Target, a UTRA domain-containing protein from Bradyrhizobium: PPADRDRLGVKKANKVVAITCRHSADKVPFAVEDRLIDLSSVPDAATADFSREPPGSWLLHHVPWTEAEHTISAIVADDRAAEALAIAVGAPCLVIDRYTWRSARTITAVRLLYPGDSHRLVARFKGG

Starting minibinder, 65 residues: SNLKILIPKGEGALKYLKILLKALEAMLRDIEENDPEEVAGFPREELIEFIREAIRRIREEIEKR

Predicted structure:
């Protein structure tokens, strides 16, 4: 089993579920995921148990025919990102945004924030 | 699926591109060395392909400047 997942928060509103997850490898954080799921397109997401199946994997199993657009950018870590990723405030971060839809209907939007200077996954613990 | 890379206009773009390149290279190295099946809901093979293409485009953009 590679990376662990921590749920930092789940919020539900009339039309969206907002999920924040921190991903770690051997207790070293390597990514923060901020995801929105459109409840008008995926009403079952309102009652899904994301502690048993990660949101991305769950969506693949429930919405198999999606179109996606990826956007890659960089930002510097604010206080929250620095704390979540265990990096310095101002440290560079890689941002990967994925917008997923079916026809004209939005399914999910996600932002992955990854430390730009870390070999976090390289801290491999084969026993671990 | 489509890949977009946000490149700011104006001064500071070269510095930004170099930072982005280093971050992408570090992420690719981490993925290749740890061989994860997926990263935060991104299947490994899809992510590697997008990262490699992004690196290629950013290197070209840096060379233009």
């Amino acid at each position: 089993p590679p990376a662990d997942r921590d749920r930092l928060g789940v919020k539900k509103a009339n039309k969206v579920v907002a999920i924040t997850c921190r991903h770690s490898a051997d207790k070293v954080p390597f990514a923060v995921e901020d995801r929105l799921i459109d409840l008008s397109s995926v009403p079952d997401a309102a009652t899904a148990d994301f502690s048993r199946e990660p949101p991305g994997s769950w969506l693949l199993h429930h919405v198999p025919w999606t179109e996606a657009e990826h956007t890659i950018s960089a930002i510097v870590a604010d206080d929250r990102a620095a704390e979540a990723l265990a990096i310095a405030v101002g440290a560079p971060c890689l941002v990967i945004d994925r917008y997923t839809w079916r026809s004209a209907r939005t399914i999910t939007a996600v932002r992955l924030l990854y430390p730009g200077d870390s070999h976090r996954l390289v801290a491999r613990f084969k026993g671990g | 699926s489509n890949l977009k890379i946000l490149i700011p206009k104006g001064e500071g773009a070269l510095k930004y591109l170099k930072i982005l390149l280093k971050a992408l290279e570090a992420m690719l190295r981490d993925i290749e060395e740890n061989d994860p099946e997926e990263v935060a809901g991104f299947p490994r093979e899809e992510l590697i392909e997008f990262i490699r293409e992004a690196i290629r485009r950013i290197r070209e953009e840096i060379e233009k400047r």

The site centres on the target strand running from A68 to A74, which pairs backbone to backbone with the binder's short N-terminal strand. The binder's first helix lies across target I72, L94, I96 and Y114, the following loop reaches target H23, F30 and L112, and the second helix meets target H70 and R98. Every effect described here, like every structure, comes from computation rather than measurement. Each candidate is compared with the template, the best design up to that point.

Problem: What is the impact of D to G at position 35 on predicted binding strength?

Solution: Predicted binding strength increases, and this candidate becomes the template. Binder D35, in the loop after the first helix, has no stable target contact. Glycine only grazes target P1 and L121, but binder V39 gains packing against target H23. Glycine's flexibility may let the loop settle closer.

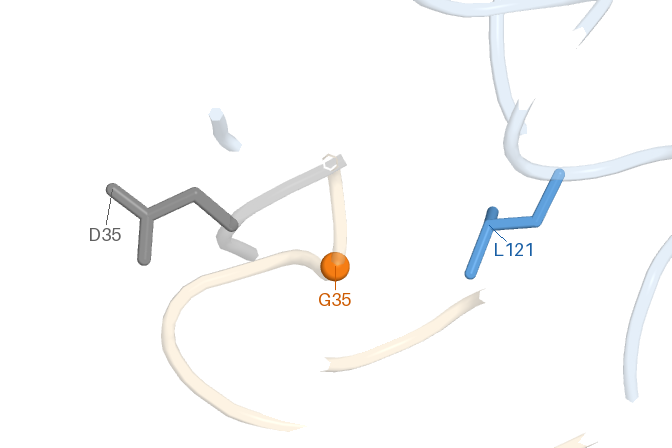
D to G at position 35 near target L121, with the old binder overlaid on the new pose, the old side chain gray, the new residue orange and the target blue. Here and below, any dashes link polar atoms that lie close in one sampled model; some don't hold up in repeat predictions, and the text doesn't count them.

Problem: Does L to F at position 24 do anything to predicted binding?

Solution: Yes, it weakens it sharply, so the template stays. Both side chains reach from the first helix to target I72 and L94. With the ring, however, binder Y16 loses its hydrogen bond to the target A74 backbone, and binder M27 trades target I96 for L121. The extra bulk probably disturbs how the helix sits.

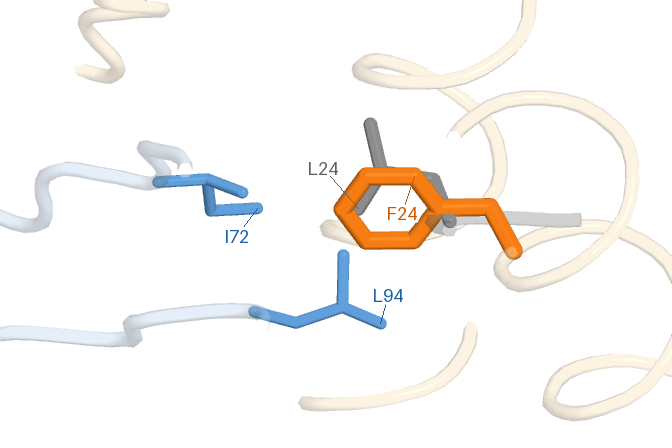
L to F at position 24, with target I72 and L94.

Problem: I only have budget for variants predicted to improve binding. Does N to S at position 34 qualify?

Solution: It doesn't; predicted binding is flat, and N34 stays. This binder loop residue rests against target F125. Serine keeps that contact and adds packing and a backbone hydrogen bond at target V122. A new hydrogen bond need not help, perhaps because it only replaces one to water.

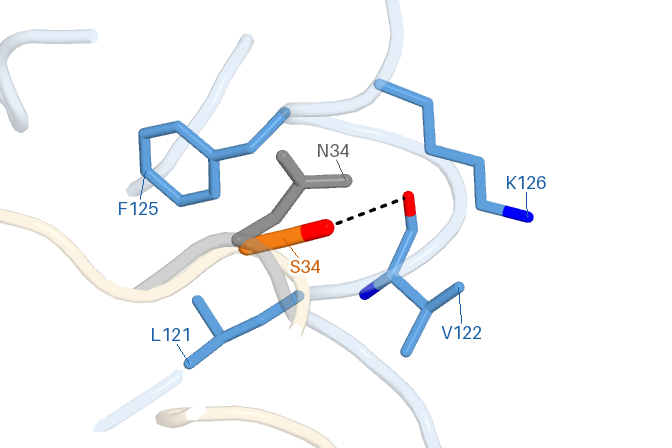
N to S at position 34, with target L121, V122 and F125.

Problem: How do Y to F at position 16, D to H at position 30 and P to L at position 36 together affect predicted binding?

Solution: It falls steeply, and none is kept. In the first helix, binder F16 still touches target A74 but lacks the hydroxyl that bonded to its backbone. Binder H30 loses the hydrogen bond to target Y114 and leans on target F30. In the loop, binder L36 keeps target A3 and F30 but loses F125. The two lost hydrogen bonds are plausible causes, though this candidate cannot separate the swaps.

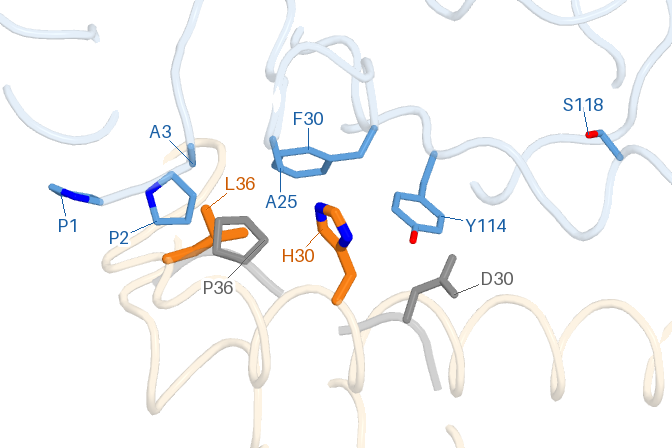
D to H at position 30 and P to L at position 36, with target A3, F30 and Y114.

Problem: Does L to F at position 3 change predicted binding at all?

Solution: Yes, it weakens it, so L3 stays. Either residue packs from the binder's strand onto target H70 and I72, and binder L20 and F50 even gain contacts. The contacts do not explain the decline.

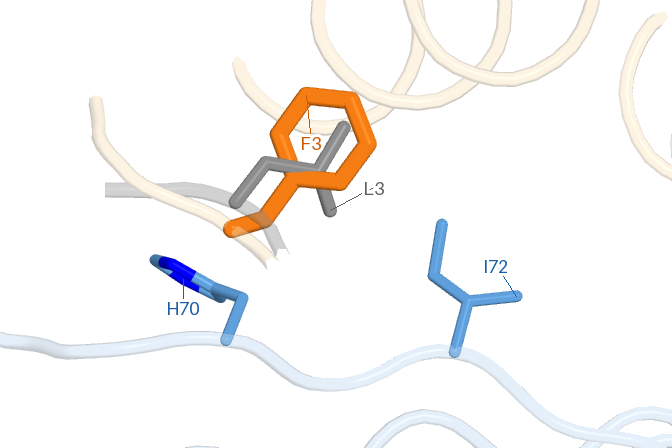
L to F at position 3, with target H70 and I72.

Problem: With a budget only for predicted improvements, does L to M at position 24 qualify?

Solution: It doesn't; predicted binding goes far down, and the template stands. Methionine still meets target I72 and L94. Despite some gains elsewhere, binder A23 loses target G116, and binder F42 loses target V110 and L112. Since both a ring and a flexible chain do badly here, leucine's branched shape seems to matter beyond its hydrophobicity.

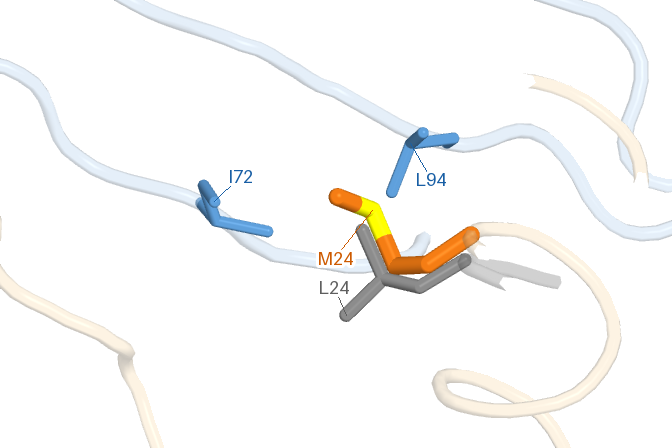
L to M at position 24, with target I72 and L94.

Problem: What does L to I at position 20 do to predicted binding strength?

Solution: It decreases greatly, so L20 stays. Leucine, in the first helix, touches target S73, and isoleucine adds A74 and L94. But the binder shifts, breaking the hydrogen bond from its D30 to target Y114 and the packing of its M27 on target I96. Branching next to the backbone may fit this spot poorly.

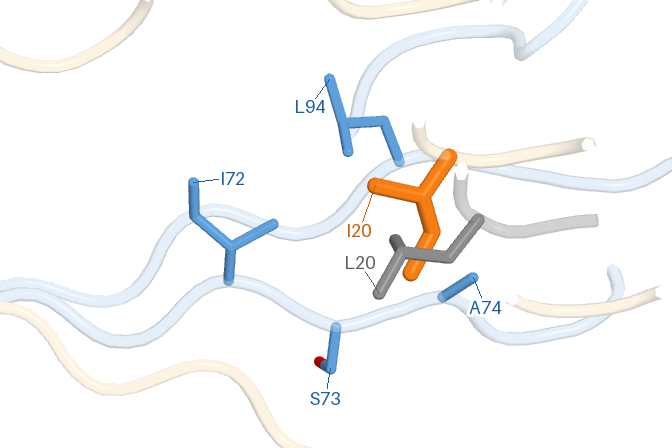
L to I at position 20, with target S73, A74 and L94.

Problem: Does N to Q at position 34 do anything to predicted binding?

Solution: Not really, it's neutral, and the template is unchanged. The longer amide leaves target F125 and only brushes P1, while the binder's A40 backbone gains a hydrogen bond to target R98. Together with the serine result, this suggests that the loop position tolerates different uncharged polar residues.

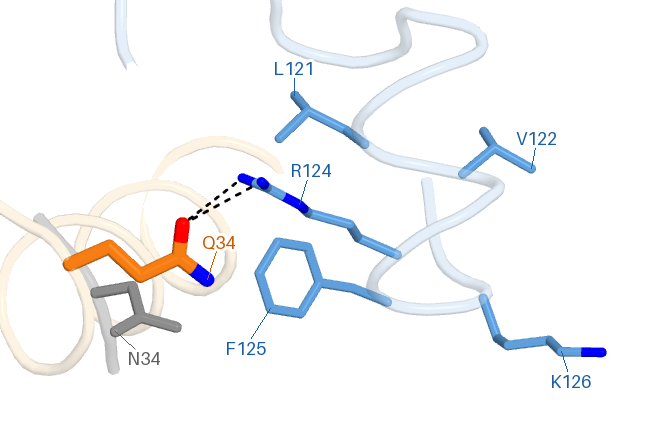
N to Q at position 34, with target V122, R124 and F125.

Problem: I can only fund variants predicted to bind better. Does G to Y at position 41 qualify?

Solution: It doesn't; predicted binding drops heavily, so G41 stays. The backbone of this binder loop glycine hydrogen-bonds to target R98. Tyrosine gives that up and lies against target G56. The binder moves, its V39 leaves target H23 and L112, and its D30 loses the bond to target Y114. The loop probably needs glycine's small size or backbone freedom.

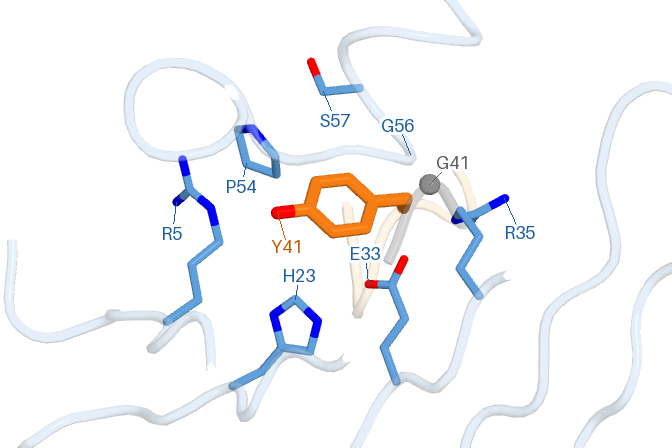
G to Y at position 41, with target H23, R35 and G56.

Problem: What is the impact of L to E at position 6 on predicted binding?

Solution: It decreases, and the swap is dropped. Just past the binder's strand, both residues touch target T71 and S73 and pair with the I72 backbone. No lost contact explains the result, but partly burying a charge with no salt bridge may be costly.

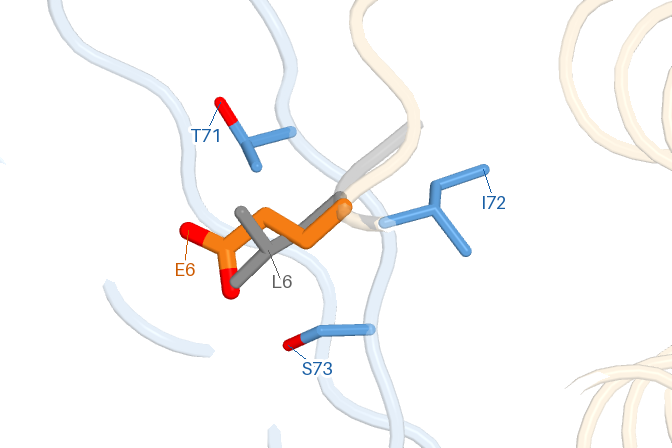
L to E at position 6, with target T71, I72 and S73.

Problem: Does D to H at position 30, on its own, alter predicted binding?

Solution: Yes, it weakens it, so D30 stays. Late in the binder's first helix, aspartate hydrogen-bonds to target Y114 and touches H119 and L121. Histidine exchanges these for packing on target F30 and F125, apparently a poor substitute. The drop is smaller than in the earlier triple swap, suggesting that the changes at 16 or 36 added to that loss.

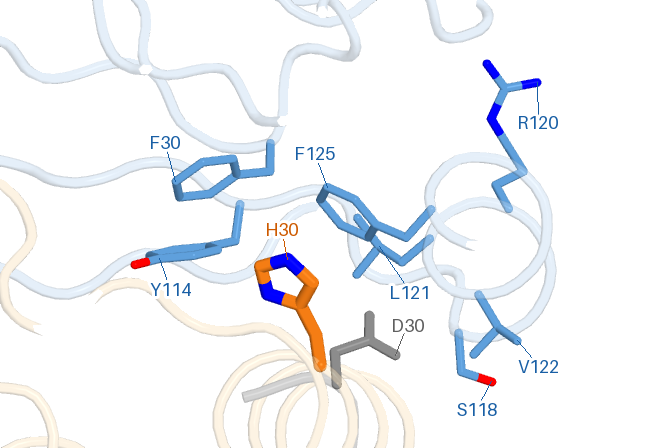
D to H at position 30, with target F30, Y114 and F125.

Problem: My budget covers only predicted gains. Does combining K to R at position 22, P to I at position 36 and V to L at position 39 qualify?

Solution: It qualifies; predicted binding goes up, and all three enter the template. In the first helix, binder K22 only grazes target G116, and arginine has no stable contact. In the loop, binder I36 keeps target F30 but loses A3 and F125, while L39 keeps valine's partners, target H23, F30 and L112. Binder A40 gains target L112 and a backbone hydrogen bond to R98, though binder F42 loses target V110 and L112. The loop may fit better overall, but no single swap can take the credit.

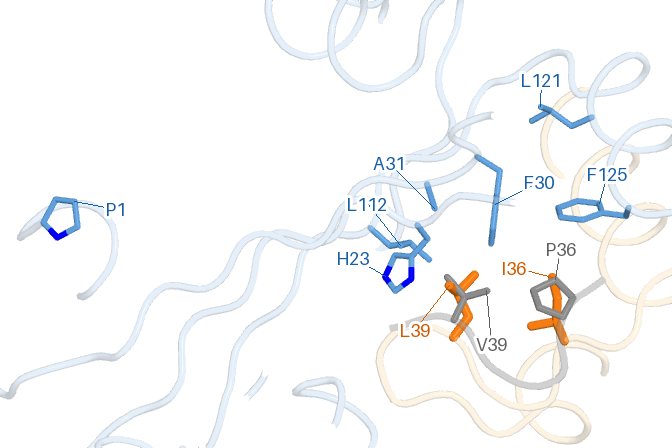
V to L at position 39 and P to I at position 36, with target H23, F30 and L112.

Problem: How do Y to D at position 16, E to L at position 33 and N to E at position 34 together affect predicted binding?

Solution: It decreases sharply, and none is carried forward. Binder D16 loses both the packing and the hydrogen bond at target A74, and binder L33 loses target V122. Binder E34 leaves target F125 and forms a salt bridge with R124, but sits near the like charge of target D26. Binder L20, L24 and M27 each lose a contact too, suggesting a loosened first helix, though the blame cannot be divided.

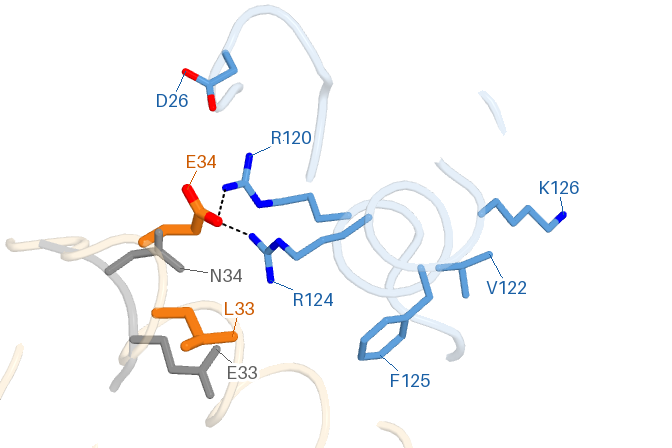
N to E at position 34 and E to L at position 33, with target D26, V122 and R124.

Problem: Does F to M at position 50 do anything to predicted binding?

Solution: Yes, it strengthens it, giving a new template. From the second helix, phenylalanine packs on target H70, I72 and I96. Methionine keeps H70 and I96 but lets go of I72, and binder A40 loses target L112. Contacts alone do not explain the gain; a slimmer, flexible chain may relieve crowding.

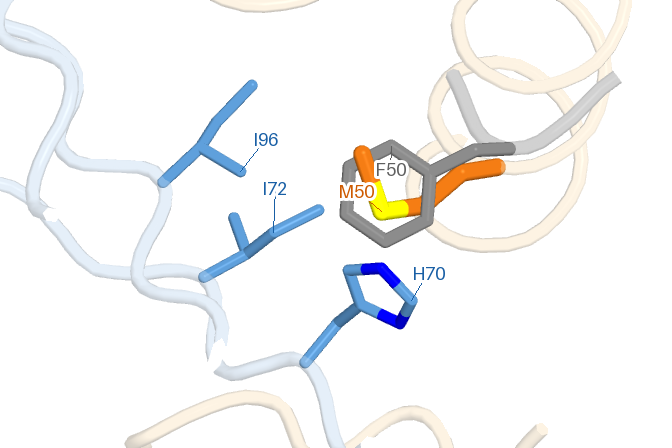
F to M at position 50, with target H70, I72 and I96.

Problem: If I fund only predicted improvements, does combining K to R at position 4, Y to W at position 16 and A to Q at position 54 qualify?

Solution: It doesn't; predicted binding goes far down, and the template holds. Binder R4 keeps the strand pairing and the salt bridge to target E69, but loses lysine's packing there. Binder W16 touches target A74 without tyrosine's hydrogen bond. In the second helix, binder Q54 presses a polar side chain on target I72, which alanine only brushes. Any of these could contribute.

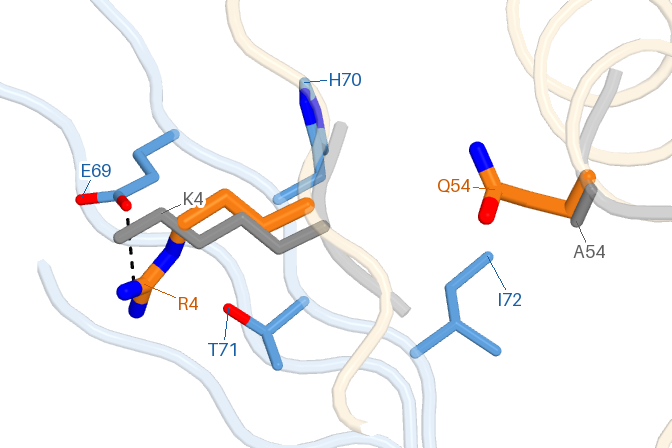
K to R at position 4 and A to Q at position 54, with target E69 and I72.

Problem: What is the joint impact of K to Y at position 4, R to M at position 29 and F to P at position 42 on predicted binding?

Solution: It decreases greatly, and all three are dropped. Binder Y4 keeps the strand pairing and packs on target E69 and T71, but cannot form the salt bridge. Binder M29, in the first helix, loses arginine's hydrogen bond and packing with target H119. Binder F42 packs on target H70, I96 and R98, whereas proline only grazes H70 and R98, and neighbouring G41 loses its bond to R98. Three regions lose contacts at once, so the cause is unresolved.

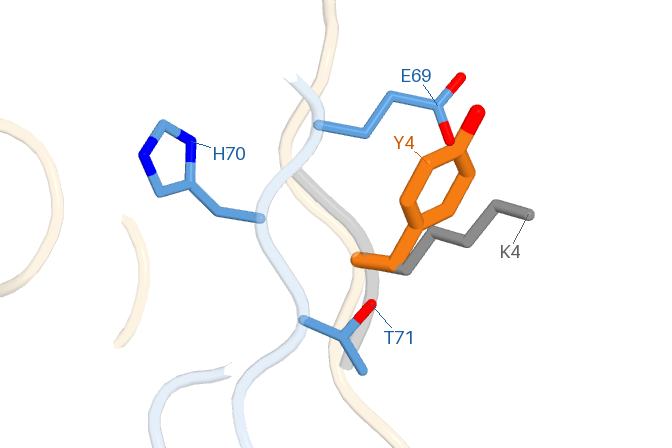
K to Y at position 4, with target E69, H70 and T71.

The best design overall carries K to R at position 22, D to G at 35, P to I at 36, V to L at 39 and F to M at 50. It is predicted to bind far better than the starting design, with a confidently modelled interface.

Final sequence: SNLKILIPKGEGALKYLKILLRALEAMLRDIEENGIEELAGFPREELIEMIREAIRRIREEIEKR

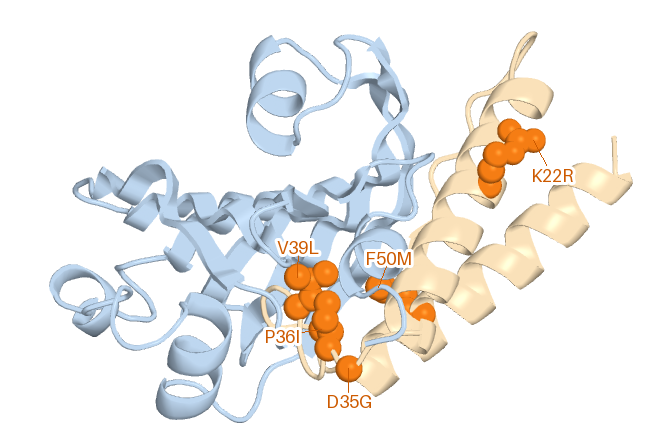
The final complex, with the target pale blue, the binder pale orange and side chains that differ from the start as orange spheres.

Against this target, the predictions favor a binder strand paired with target H70 and I72, with leucines at binder positions 3 and 6. Along the first helix they favor leucine at 20 and 24, over target I72, S73, A74 and L94, and aspartate at 30 to bond with target Y114. Binder Y16, bonded to the target A74 backbone, K4, paired with target E69, and F42, on target H70, I96 and R98, also look worth keeping, although they are changed only in combinations.

In the binder's loop, the predictions favor glycine at 35 and 41, with aliphatic residues at 36 and 39 facing target F30, and they tolerate asparagine, serine or glutamine at 34. At 50, methionine is preferred to phenylalanine against target H70 and I96. They disfavor aromatic rings at 3, 24 and 41, glutamate at 6, histidine at 30, and even conservative replacements of the leucines at 20 and 24.